The starting design is a 69-residue minibinder that lays a short strand, a loop and two helices against its target, a BPSL0067 family protein from Betaproteobacteria.

Target sequence: MVDANDAKKNVKDKIYVGESHECVAVVKYFAKAPQTIIWKKGARVKGNTDIRSGTAIATFDSRGKFHGHAAIYINQTPAGINVYDQWNGMDGNGVPLHLRTIPFRGYGYPSNDGDQFYVIE

Starting design: GGYNYNEGALDEEFFEDMREFLNRMEKKLKKKKKKASGKKKAMIEDQLESIKIQKKVADEQEKAFRAAQ

Structure prediction before any mutation:
């Protein structure tokens, strides 16, 4: 079990977590999520106050399969979802583990639109 | 159901870390936008719009957090 202080330290140290620099590695590392092919689309995040802090969340395609982005849910406000996430980038453009708010936009790419996130089941 | 990580609560450090991240990302993306075209440029523009919104949201969240202290 990974301590909450470990995530904060990883953010401060600007390091990637898990087996790769990909976004999915964050939820596998911290929340012990399995391989993505097993993931099922759970409850929608937006407006769902029952979601516990630390829950693995992701975006899914029209077939209900993982597609897009994954993150660790912290909480939400009417404006967006506060998360821990990371992503890989070509040509040194990847982003190590960090904190951000994914805004409730209702449009745009999945990683930039909190409306598109669901709990990973 | 679901998969969970035992995380820490929001604090003042959270907002400082988020601001640093957003400023760094904005700077990187503005540089890349100058060299990008087509779909790549559109993706960068969407990311920059998201960052603008994230900054506004972060400022509002921090204000609410401090008022609740």
């Amino acid at each position: 079990m990974v301590d909450a202080n470990d995530a904060k330290k990883n953010v401060k140290d600007k390091i990637y977590v898990g087996e790769s620099h990909e976004c999915v590695a964050v939820v596998k590392y911290f929340a012990k999520a399995p391989q993505t092919i097993i993931w099922k689309k759970g409850a929608r995040v937006k407006g769902n106050t029952d979601i516990r802090s630390g829950t693995a969340i992701a975006t899914f395609d029209s077939r209900g399969k993982f597609h897009g982005h994954a993150a660790i849910y912290i909480n939400q406000t009417p404006a967006g979802i506060n998360v821990y996430d990371q992503w890989n980038g070509m040509d040194g453009n990847g982003v190590p583990l960090h904190l951000r708010t994914i805004p409730f936009r209702g449009y745009g790419y999945p990683s930039n639109d909190g409306d598109q996130f669901y709990v990973i089941e | 159901g679901g998969y969970n990580y035992n995380e820490g609560a929001l604090d003042e450090e959270f907002f400082e870390d988020m601001r640093e991240f957003l400023n760094r990302m904005e700077k990187k993306l503005k540089k890349k936008k100058k060299k990008a075209s087509g779909k790549k440029k559109a993706m960068i523009e969407d990311q920059l719009e998201s960052i603008k919104i994230q900054k506004k949201v972060a400022d509002e969240q921090e204000k609410a957090f401090r008022a609740a202290q």

Tyr3 and Tyr5 in the binder's strand pair with the backbone of target Ala56 and Gly54. The first helix sets Phe14, Met18 and Phe21 against the target stretch from His98 to Thr101. The second offers Asp46 and Glu49 to target Arg105, and Gln54 and Gln61 to the surface around target Thr101.

All structures and outcomes here are computed predictions, untested by experiment. Each mutant is built on and compared with the reference, the best design so far. Mutations are always in the binder, and the target's residues are marked as such.

## Mutant 1

Problem: Predict the consequence of Glu49→Tyr and Gln54→Trp for target engagement.

Solution: Probably much weaker engagement. In the reference's second helix, Glu49 forms a salt bridge with target Arg105, and Gln54 rests against target Thr101 and Pro103. The mutant cannot be placed reliably, so lost charge and excess bulk are only possible explanations.

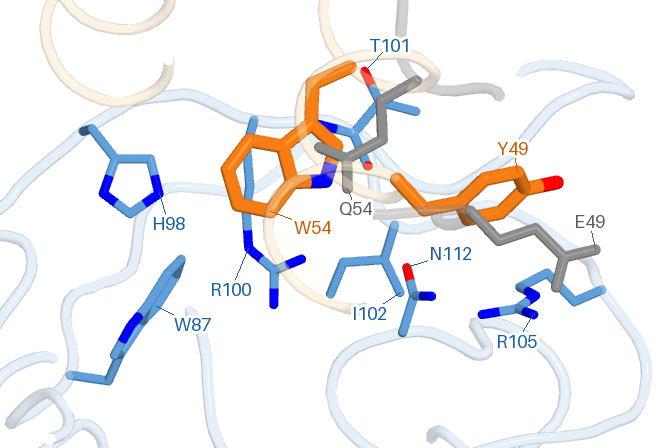
Gln54→Trp and Glu49→Tyr near target Arg100, Thr101 and Arg105, with old side chains gray, new ones orange and target residues blue. Only one of the repeated predictions is pictured each time, with dashes for its possible hydrogen bonds; a bond that most other predictions lack is treated as absent in the text.

## Mutant 2

Problem: Does Gln47→Trp make this design a weaker binder of the target?

Solution: No, a stronger one is predicted, and it becomes the reference. Gln47, in the second helix, only grazes target Asn112, whereas tryptophan lies against target Trp87, Arg100 and Asn112. Its broad ring probably fills underused space beside aromatic and arginine side chains, both good partners for an indole.

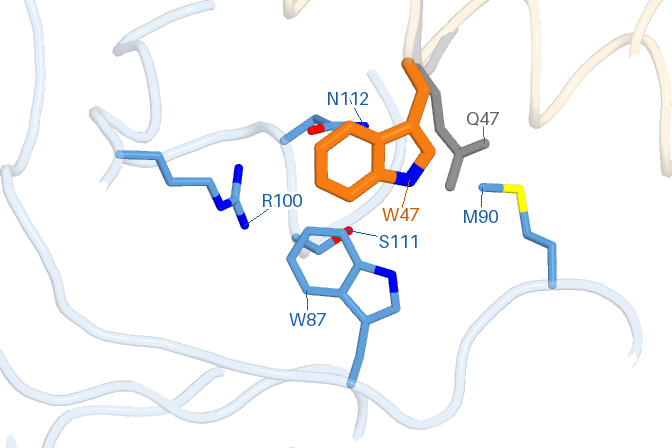
Gln47→Trp beside target Trp87, Arg100 and Asn112.

## Mutant 3

Problem: Is the mutant with Tyr3→Val and Gln54→Tyr predicted to strengthen or weaken binding?

Solution: It is predicted to weaken it greatly. The strand's Tyr3 normally covers a patch including target Ala31, Pro34 and Ile120, while Gln54 meets target Thr101 and Pro103. No trustworthy arrangement emerges for the mutant. An aromatic residue at position 54 again accompanies a large loss, though its effect is not isolated.

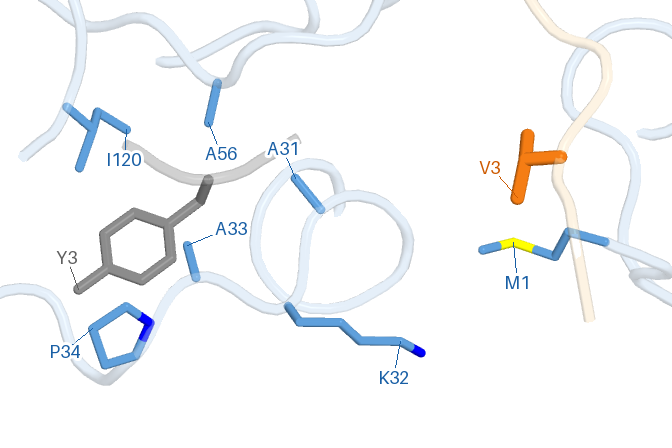
Tyr3→Val, laid onto the earlier design's pose, near target Ala31, Pro34 and Ile120.

## Mutant 4

Problem: Predict how Asn4→Asp and Gln54→Arg affect target engagement.

Solution: Engagement is probably weaker. The strand loses Asn4's hydrogen bonds to target Ser53 and Thr55, and the binder shifts. Arg54 still reaches target Pro103 but brings a positive charge close to target Arg100. Repulsion is plausible, although this pair alone cannot assign the blame.

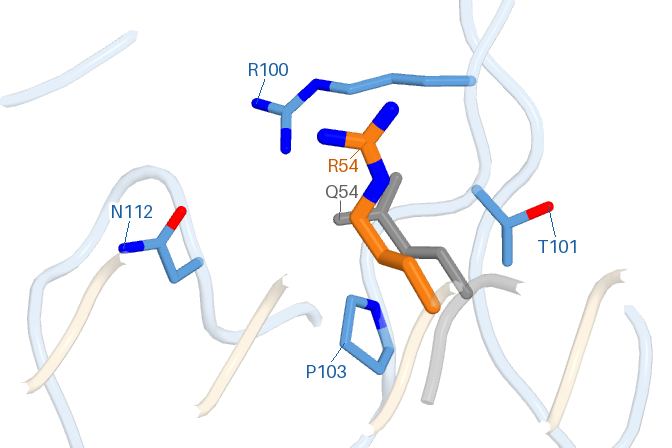
Gln54→Arg beside target Arg100, Thr101 and Pro103.

## Mutant 5

Problem: Does Asn4→Asp alone make this a weaker binder?

Solution: No, predicted binding is essentially unchanged, and the reference stays. Asp4 keeps no lasting contact, and Tyr3 leaves target Ala31 and Ala33. These strand contacts therefore seem dispensable, which points to Gln54→Arg as the likely trouble in the previous mutant.

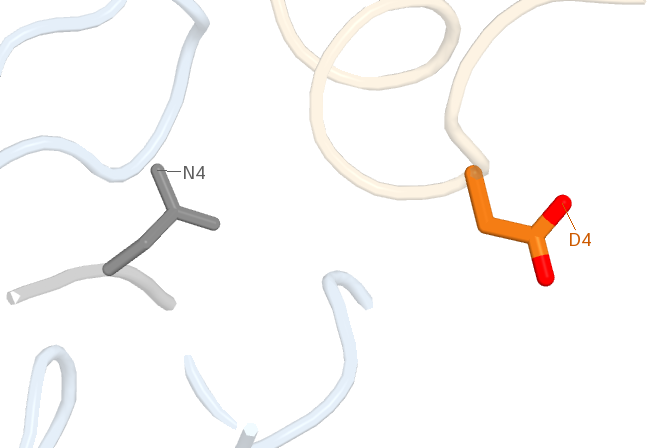
Asn4→Asp, with the old binder laid onto the new pose and no target residue close enough to draw.

## Mutant 6

Problem: Is the Gly2→Leu mutant predicted to strengthen or weaken binding?

Solution: Neither; predicted binding stays about the same, and the mutation is not kept. Just ahead of the strand, Leu2 retains the backbone hydrogen bond to target Glu121 and adds packing there. A charged partner probably offers leucine little reward.

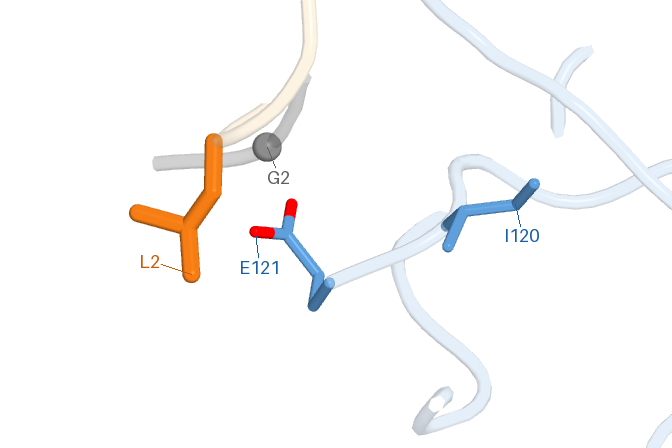
Gly2→Leu next to target Ile120 and Glu121.

## Mutant 7

Problem: Predict the consequence of Gly1→Arg and Met43→Val for target engagement.

Solution: Probably no change, so the reference stands. The binder's first residue only brushes target Glu121, whether glycine or arginine, and forms no salt bridge. In the second helix, valine preserves methionine's contact with target Tyr109, suggesting that a smaller nonpolar group suffices.

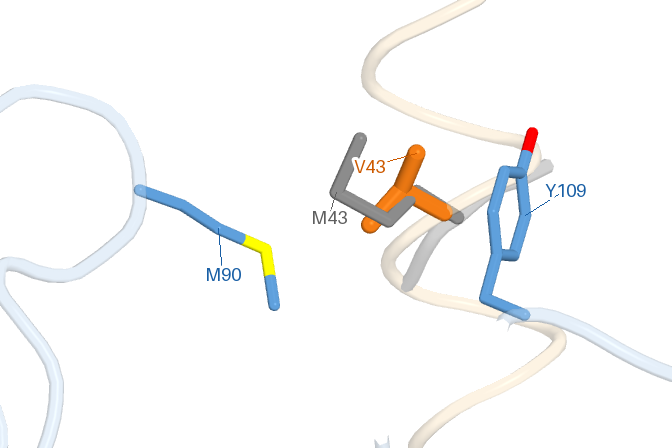
Met43→Val near target Met90 and Tyr109.

## Mutant 8

Problem: Do Glu7→Ala, Glu20→Asp, Lys28→Arg and Asp46→Met make this a weaker binder?

Solution: Yes, it is predicted to be weaker. Met46 still touches target Tyr109 but gives up aspartate's salt bridge to target Arg105 and hydrogen bonds to target Tyr109 and Asn112. In the loop, Ala7 loses most of glutamate's contact with target Ser53, Ile74 and Tyr84. On the first helix, position 20 contributes little either way, while Arg28 gains hydrogen bonds to the target backbone. The losses presumably outweigh the gains.

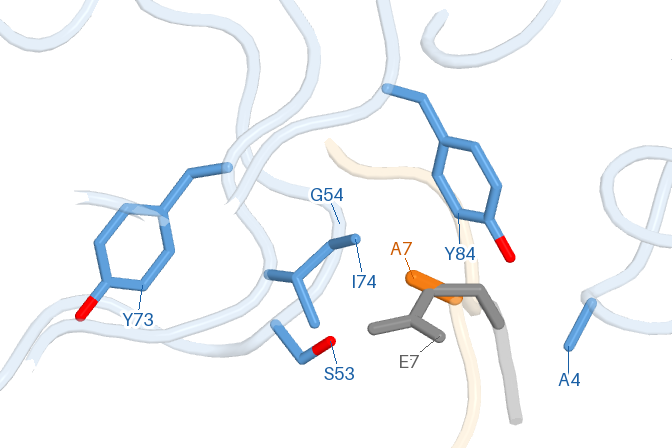
Glu7→Ala near target Ser53, Ile74 and Tyr84.

## Mutant 9

Problem: Is the Gln61→Gly mutant predicted to strengthen or weaken binding?

Solution: It is predicted to weaken it. Late in the second helix, Gln61 leans on target Thr77 and hydrogen-bonds to target Asn82 and Thr101. Glycine keeps none of this. The amide probably suits this polar patch, and glycine may also loosen the helix.

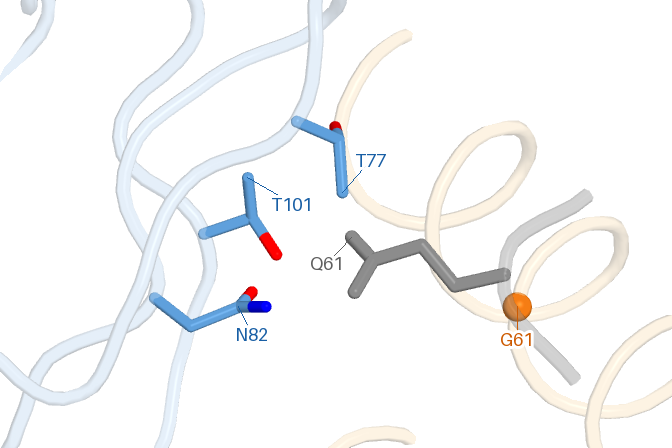
Gln61→Gly opposite target Thr77, Asn82 and Thr101.

## Mutant 10

Problem: Predict what Gly2→Leu, Tyr3→Glu, Trp47→His and Glu49→Asp do to target engagement.

Solution: Engagement probably stays about level, and none is carried forward. Glu3 abandons the tyrosine's patch, but Leu2 finds target Asp3, Phe30 and Gly54. His47 retains contact only with target Trp87, and Asp49 preserves the salt bridge to target Arg105. The rearranged start of the chain may offset some losses.

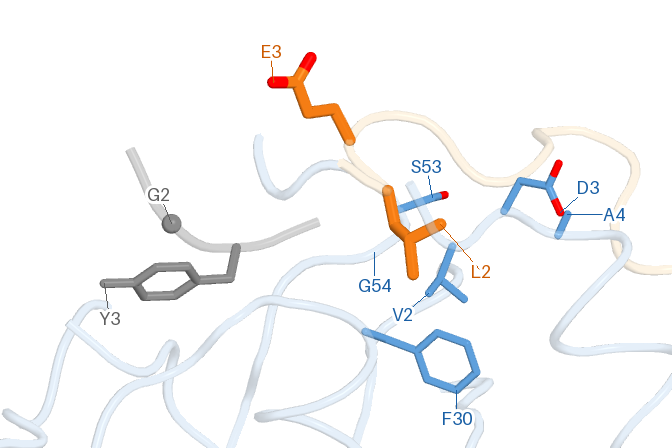
Tyr3→Glu and Gly2→Leu near target Asp3, Phe30 and Gly54, with the old binder laid onto the new pose.

## Mutant 11

Problem: Do Leu10→Phe and Lys28→Arg make this a weaker binder?

Solution: No, the prediction is a stronger one, and both mutations enter the reference. Lys28 simply rests against target Asn93, whereas arginine forms a salt bridge with target Asp91 and a hydrogen bond to the backbone of target Gly94. Binder Leu29 and Lys32 also gain contact with that loop. Position 10 trades target Ile74 for Asn75. A better grip on the acidic loop is a reasonable explanation, but neither mutation is tested alone.

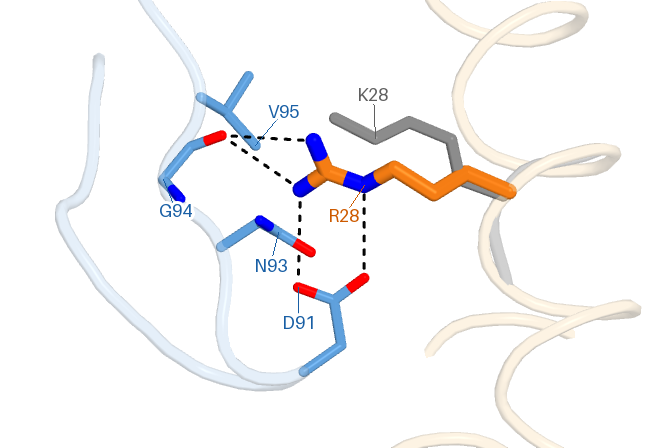
Lys28→Arg beside target Asp91, Asn93 and Gly94.

## Mutant 12

Problem: Is the mutant with Glu7→Leu and Val57→Ala predicted to strengthen or weaken binding?

Solution: It is predicted to strengthen it, and becomes the reference. By this stage Glu7 has no stable partner, while leucine settles against target Ser53, Gly54, Ile74 and Tyr84, and some strand contacts return. In the second helix, Ala57 keeps target Thr101 but lets go of target Ala79. Burying leucine on a partly nonpolar patch may drive the gain, though alanine could contribute.

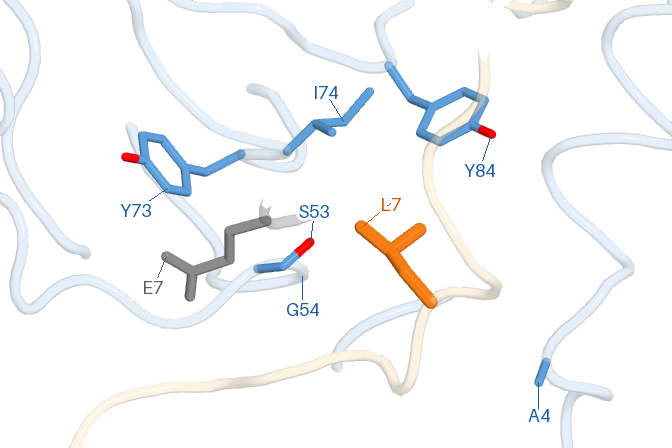
Glu7→Leu near target Ser53, Ile74 and Tyr84, with the old binder laid onto the new pose.

## Mutant 13

Problem: Predict the consequence of Asn4→Trp and Lys39→Arg for target engagement.

Solution: Probably no real change, and the reference holds. Trp4 exchanges asparagine's hydrogen bonds for packing around target Phe30, Ile72 and Tyr84, while Tyr3 loses contacts, so the effects may cancel. Position 39, in the second helix, still only skims target Tyr109.

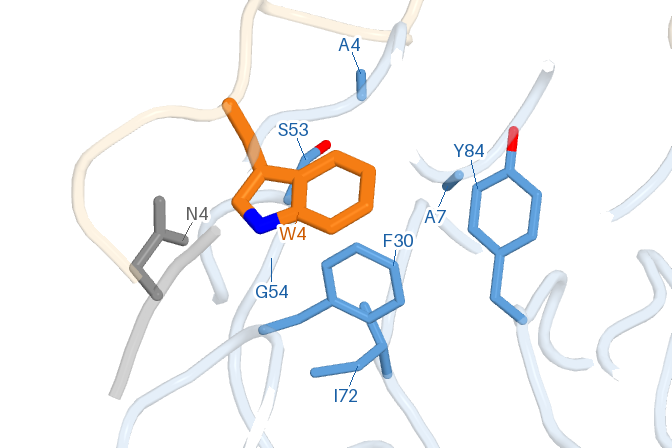
Asn4→Trp near target Phe30, Ile72 and Tyr84, with the old binder laid onto the new pose.

## Mutant 14

Problem: Do Arg28→Lys and Gln61→Met make this a weaker binder?

Solution: Yes, far weaker in the prediction. Despite its positive charge, Lys28 loses the salt bridge to target Asp91 and the hydrogen bonds to the backbone of target Asn93 and Gly94. Met61 stays in contact but cannot reproduce glutamine's hydrogen bonds to target Thr77, Asn82 and Thr101. Matching charge or size is apparently no guarantee when hydrogen-bonding groups change.

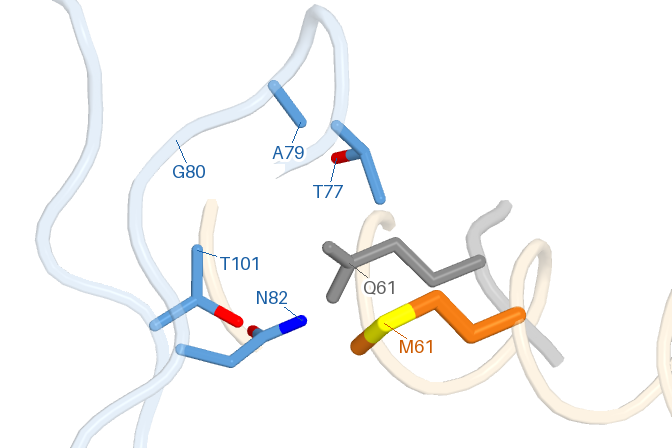
Gln61→Met among target Thr77, Asn82 and Thr101.

## Mutant 15

Problem: Is the Lys40→Arg mutant predicted to strengthen or weaken binding?

Solution: Neither; computed binding is about the same, so lysine stays. From the second helix, Lys40 hardly reaches target Met90, whereas arginine hydrogen-bonds to the backbone of target Met90 and Asp91. The contacts do not explain why this brings no benefit.

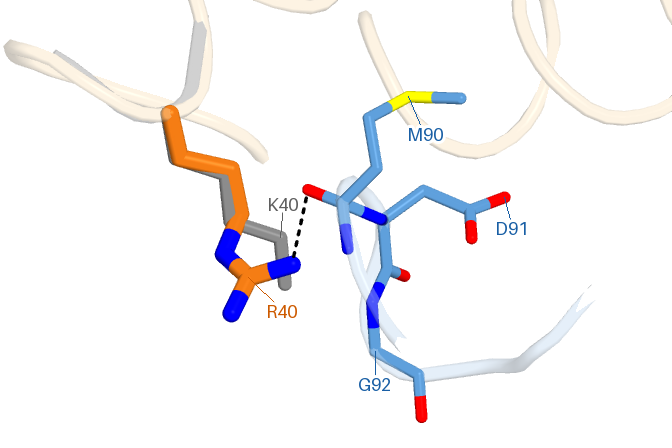
Lys40→Arg beside target Met90, Asp91 and Gly92.

## Mutant 16

Problem: Predict how Lys32→Phe and Asp46→Thr affect target engagement.

Solution: Engagement is probably much weaker. On the first helix, Phe32 touches target Asn93 but lacks lysine's hydrogen bonds to that loop. Thr46 keeps only its packing against target Tyr109, losing the salt bridge to target Arg105 and the surrounding hydrogen bonds. As in mutant 8, removing Asp46 is a likely but unproven cause.

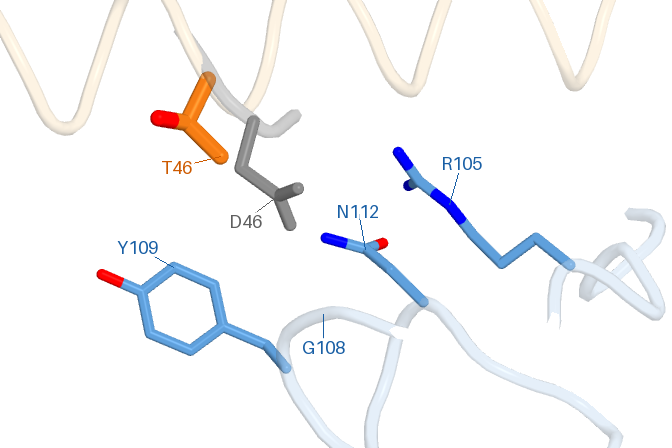
Asp46→Thr near target Arg105, Tyr109 and Asn112.

## Mutant 17

Problem: Do Phe14→His, Asp17→Leu, Lys32→Met and Glu49→Asp make this a weaker binder?

Solution: No, it is expected to be stronger, and all four join the reference. His14 keeps phenylalanine's packing and adds a hydrogen bond to target Tyr84. Nearby on the first helix, Leu17 gives up a salt bridge to target Lys12 but nestles among target Lys8, Val11, Lys12 and Leu99, where the lysines' hydrocarbon stems may complete a nonpolar patch. Met32 moves to target Met90, and Asp49 still pairs with target Arg105. Better nonpolar packing plausibly helps, but the credit belongs to the set.

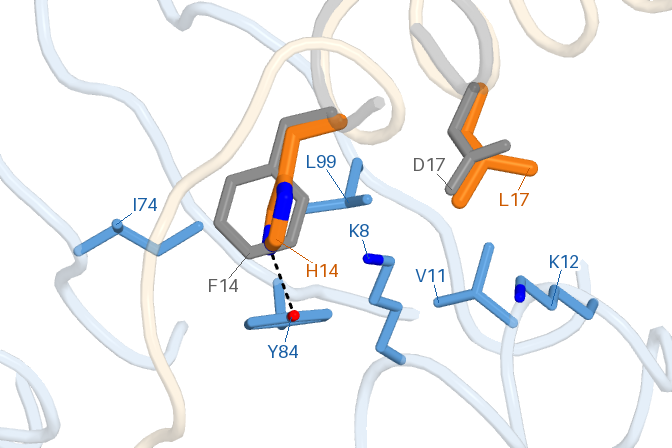
Asp17→Leu and Phe14→His among target Lys8, Val11, Lys12, Tyr84 and Leu99.

## Mutant 18

Problem: Is the mutant with Tyr5→Gln, Leu17→Met, Asp46→Ala and Gln54→Phe predicted to strengthen or weaken binding?

Solution: It is predicted to weaken it sharply. The mutations remove the ring lying against target Phe30 and Ala31, alter the side chain beside target Val11, delete an acid facing target Arg105 and add bulk near target Pro103. With no dependable placement, new contacts cannot be read, although changes at binder positions 46 and 54 recall earlier losses.

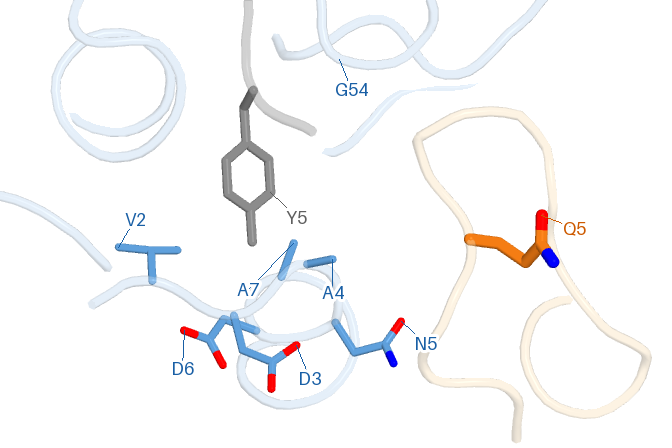
Tyr5→Gln, laid onto the earlier design's pose, near target Val2, Asp3 and Gly54.

## Mutant 19

Problem: Predict the consequence of Leu17→Lys and Phe21→Ser for target engagement.

Solution: Probably far weaker engagement. Lys17 retains only target Val11 and brings positive charge to a region already holding target Lys8 and Lys12. Ser21 still meets target His98 but loses the ring's contact with target Val95 and Arg100. Together they probably strip much of the packing from the first helix.

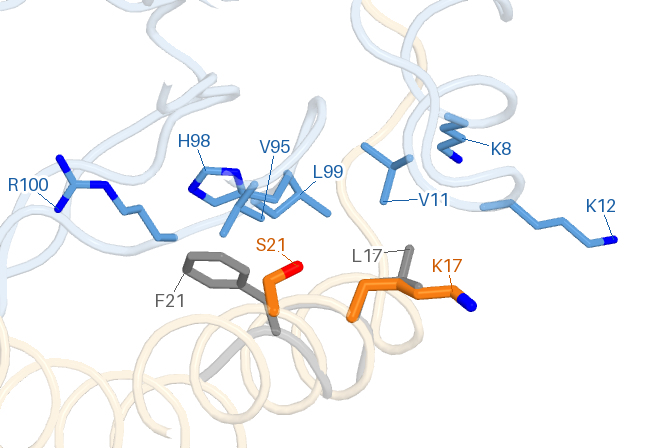
Leu17→Lys and Phe21→Ser near target Val11, Lys12, Val95 and His98.

## What the target wants

The best design is mutant 17, predicted to bind far better than the start, with a confidently modelled interface. It carries Glu7→Leu, Leu10→Phe, Phe14→His, Asp17→Leu, Lys28→Arg, Lys32→Met, Gln47→Trp, Glu49→Asp and Val57→Ala.

Final design: GGYNYNLGAFDEEHFELMREFLNRMEKRLKKMKKKASGKKKAMIEDWLDSIKIQKKAADEQEKAFRAAQ

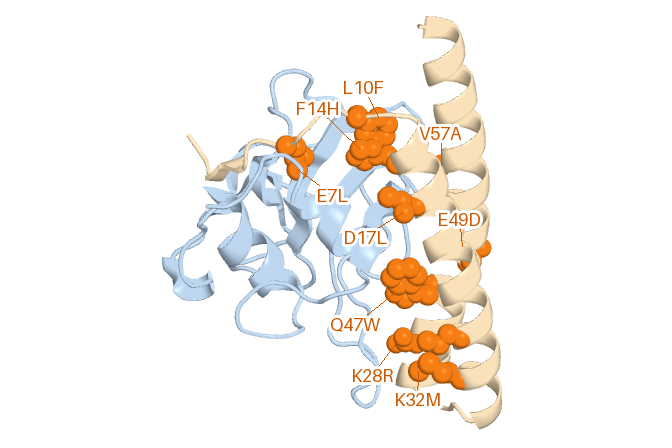
The whole final complex, with the target pale blue, the binder pale orange and side chains that differ from the start as orange spheres.

On the binder's second helix, the predictions favor tryptophan at 47 against target Trp87 and Arg100, and a hydrogen-bonding glutamine at 61, both supported by single mutations. Combined mutations suggest keeping aspartate at 46 and either acid at 49 for target Arg105, along with glutamine at 54.

On the loop and first helix, they favor leucine at 7 by target Ile74 and Tyr84, leucine at 17 by target Val11 and Leu99, phenylalanine at 21, and arginine at 28 for the target loop around Asn93. Histidine at 14 and methionine at 32 also fit, though all of this evidence comes from grouped changes. The binder's first four residues tolerate several substitutions without predicted gain.

The predictions argue against aromatic or positive side chains at 54, against removing the polar groups at 46 and 61, and against making 17 positive while shrinking 21.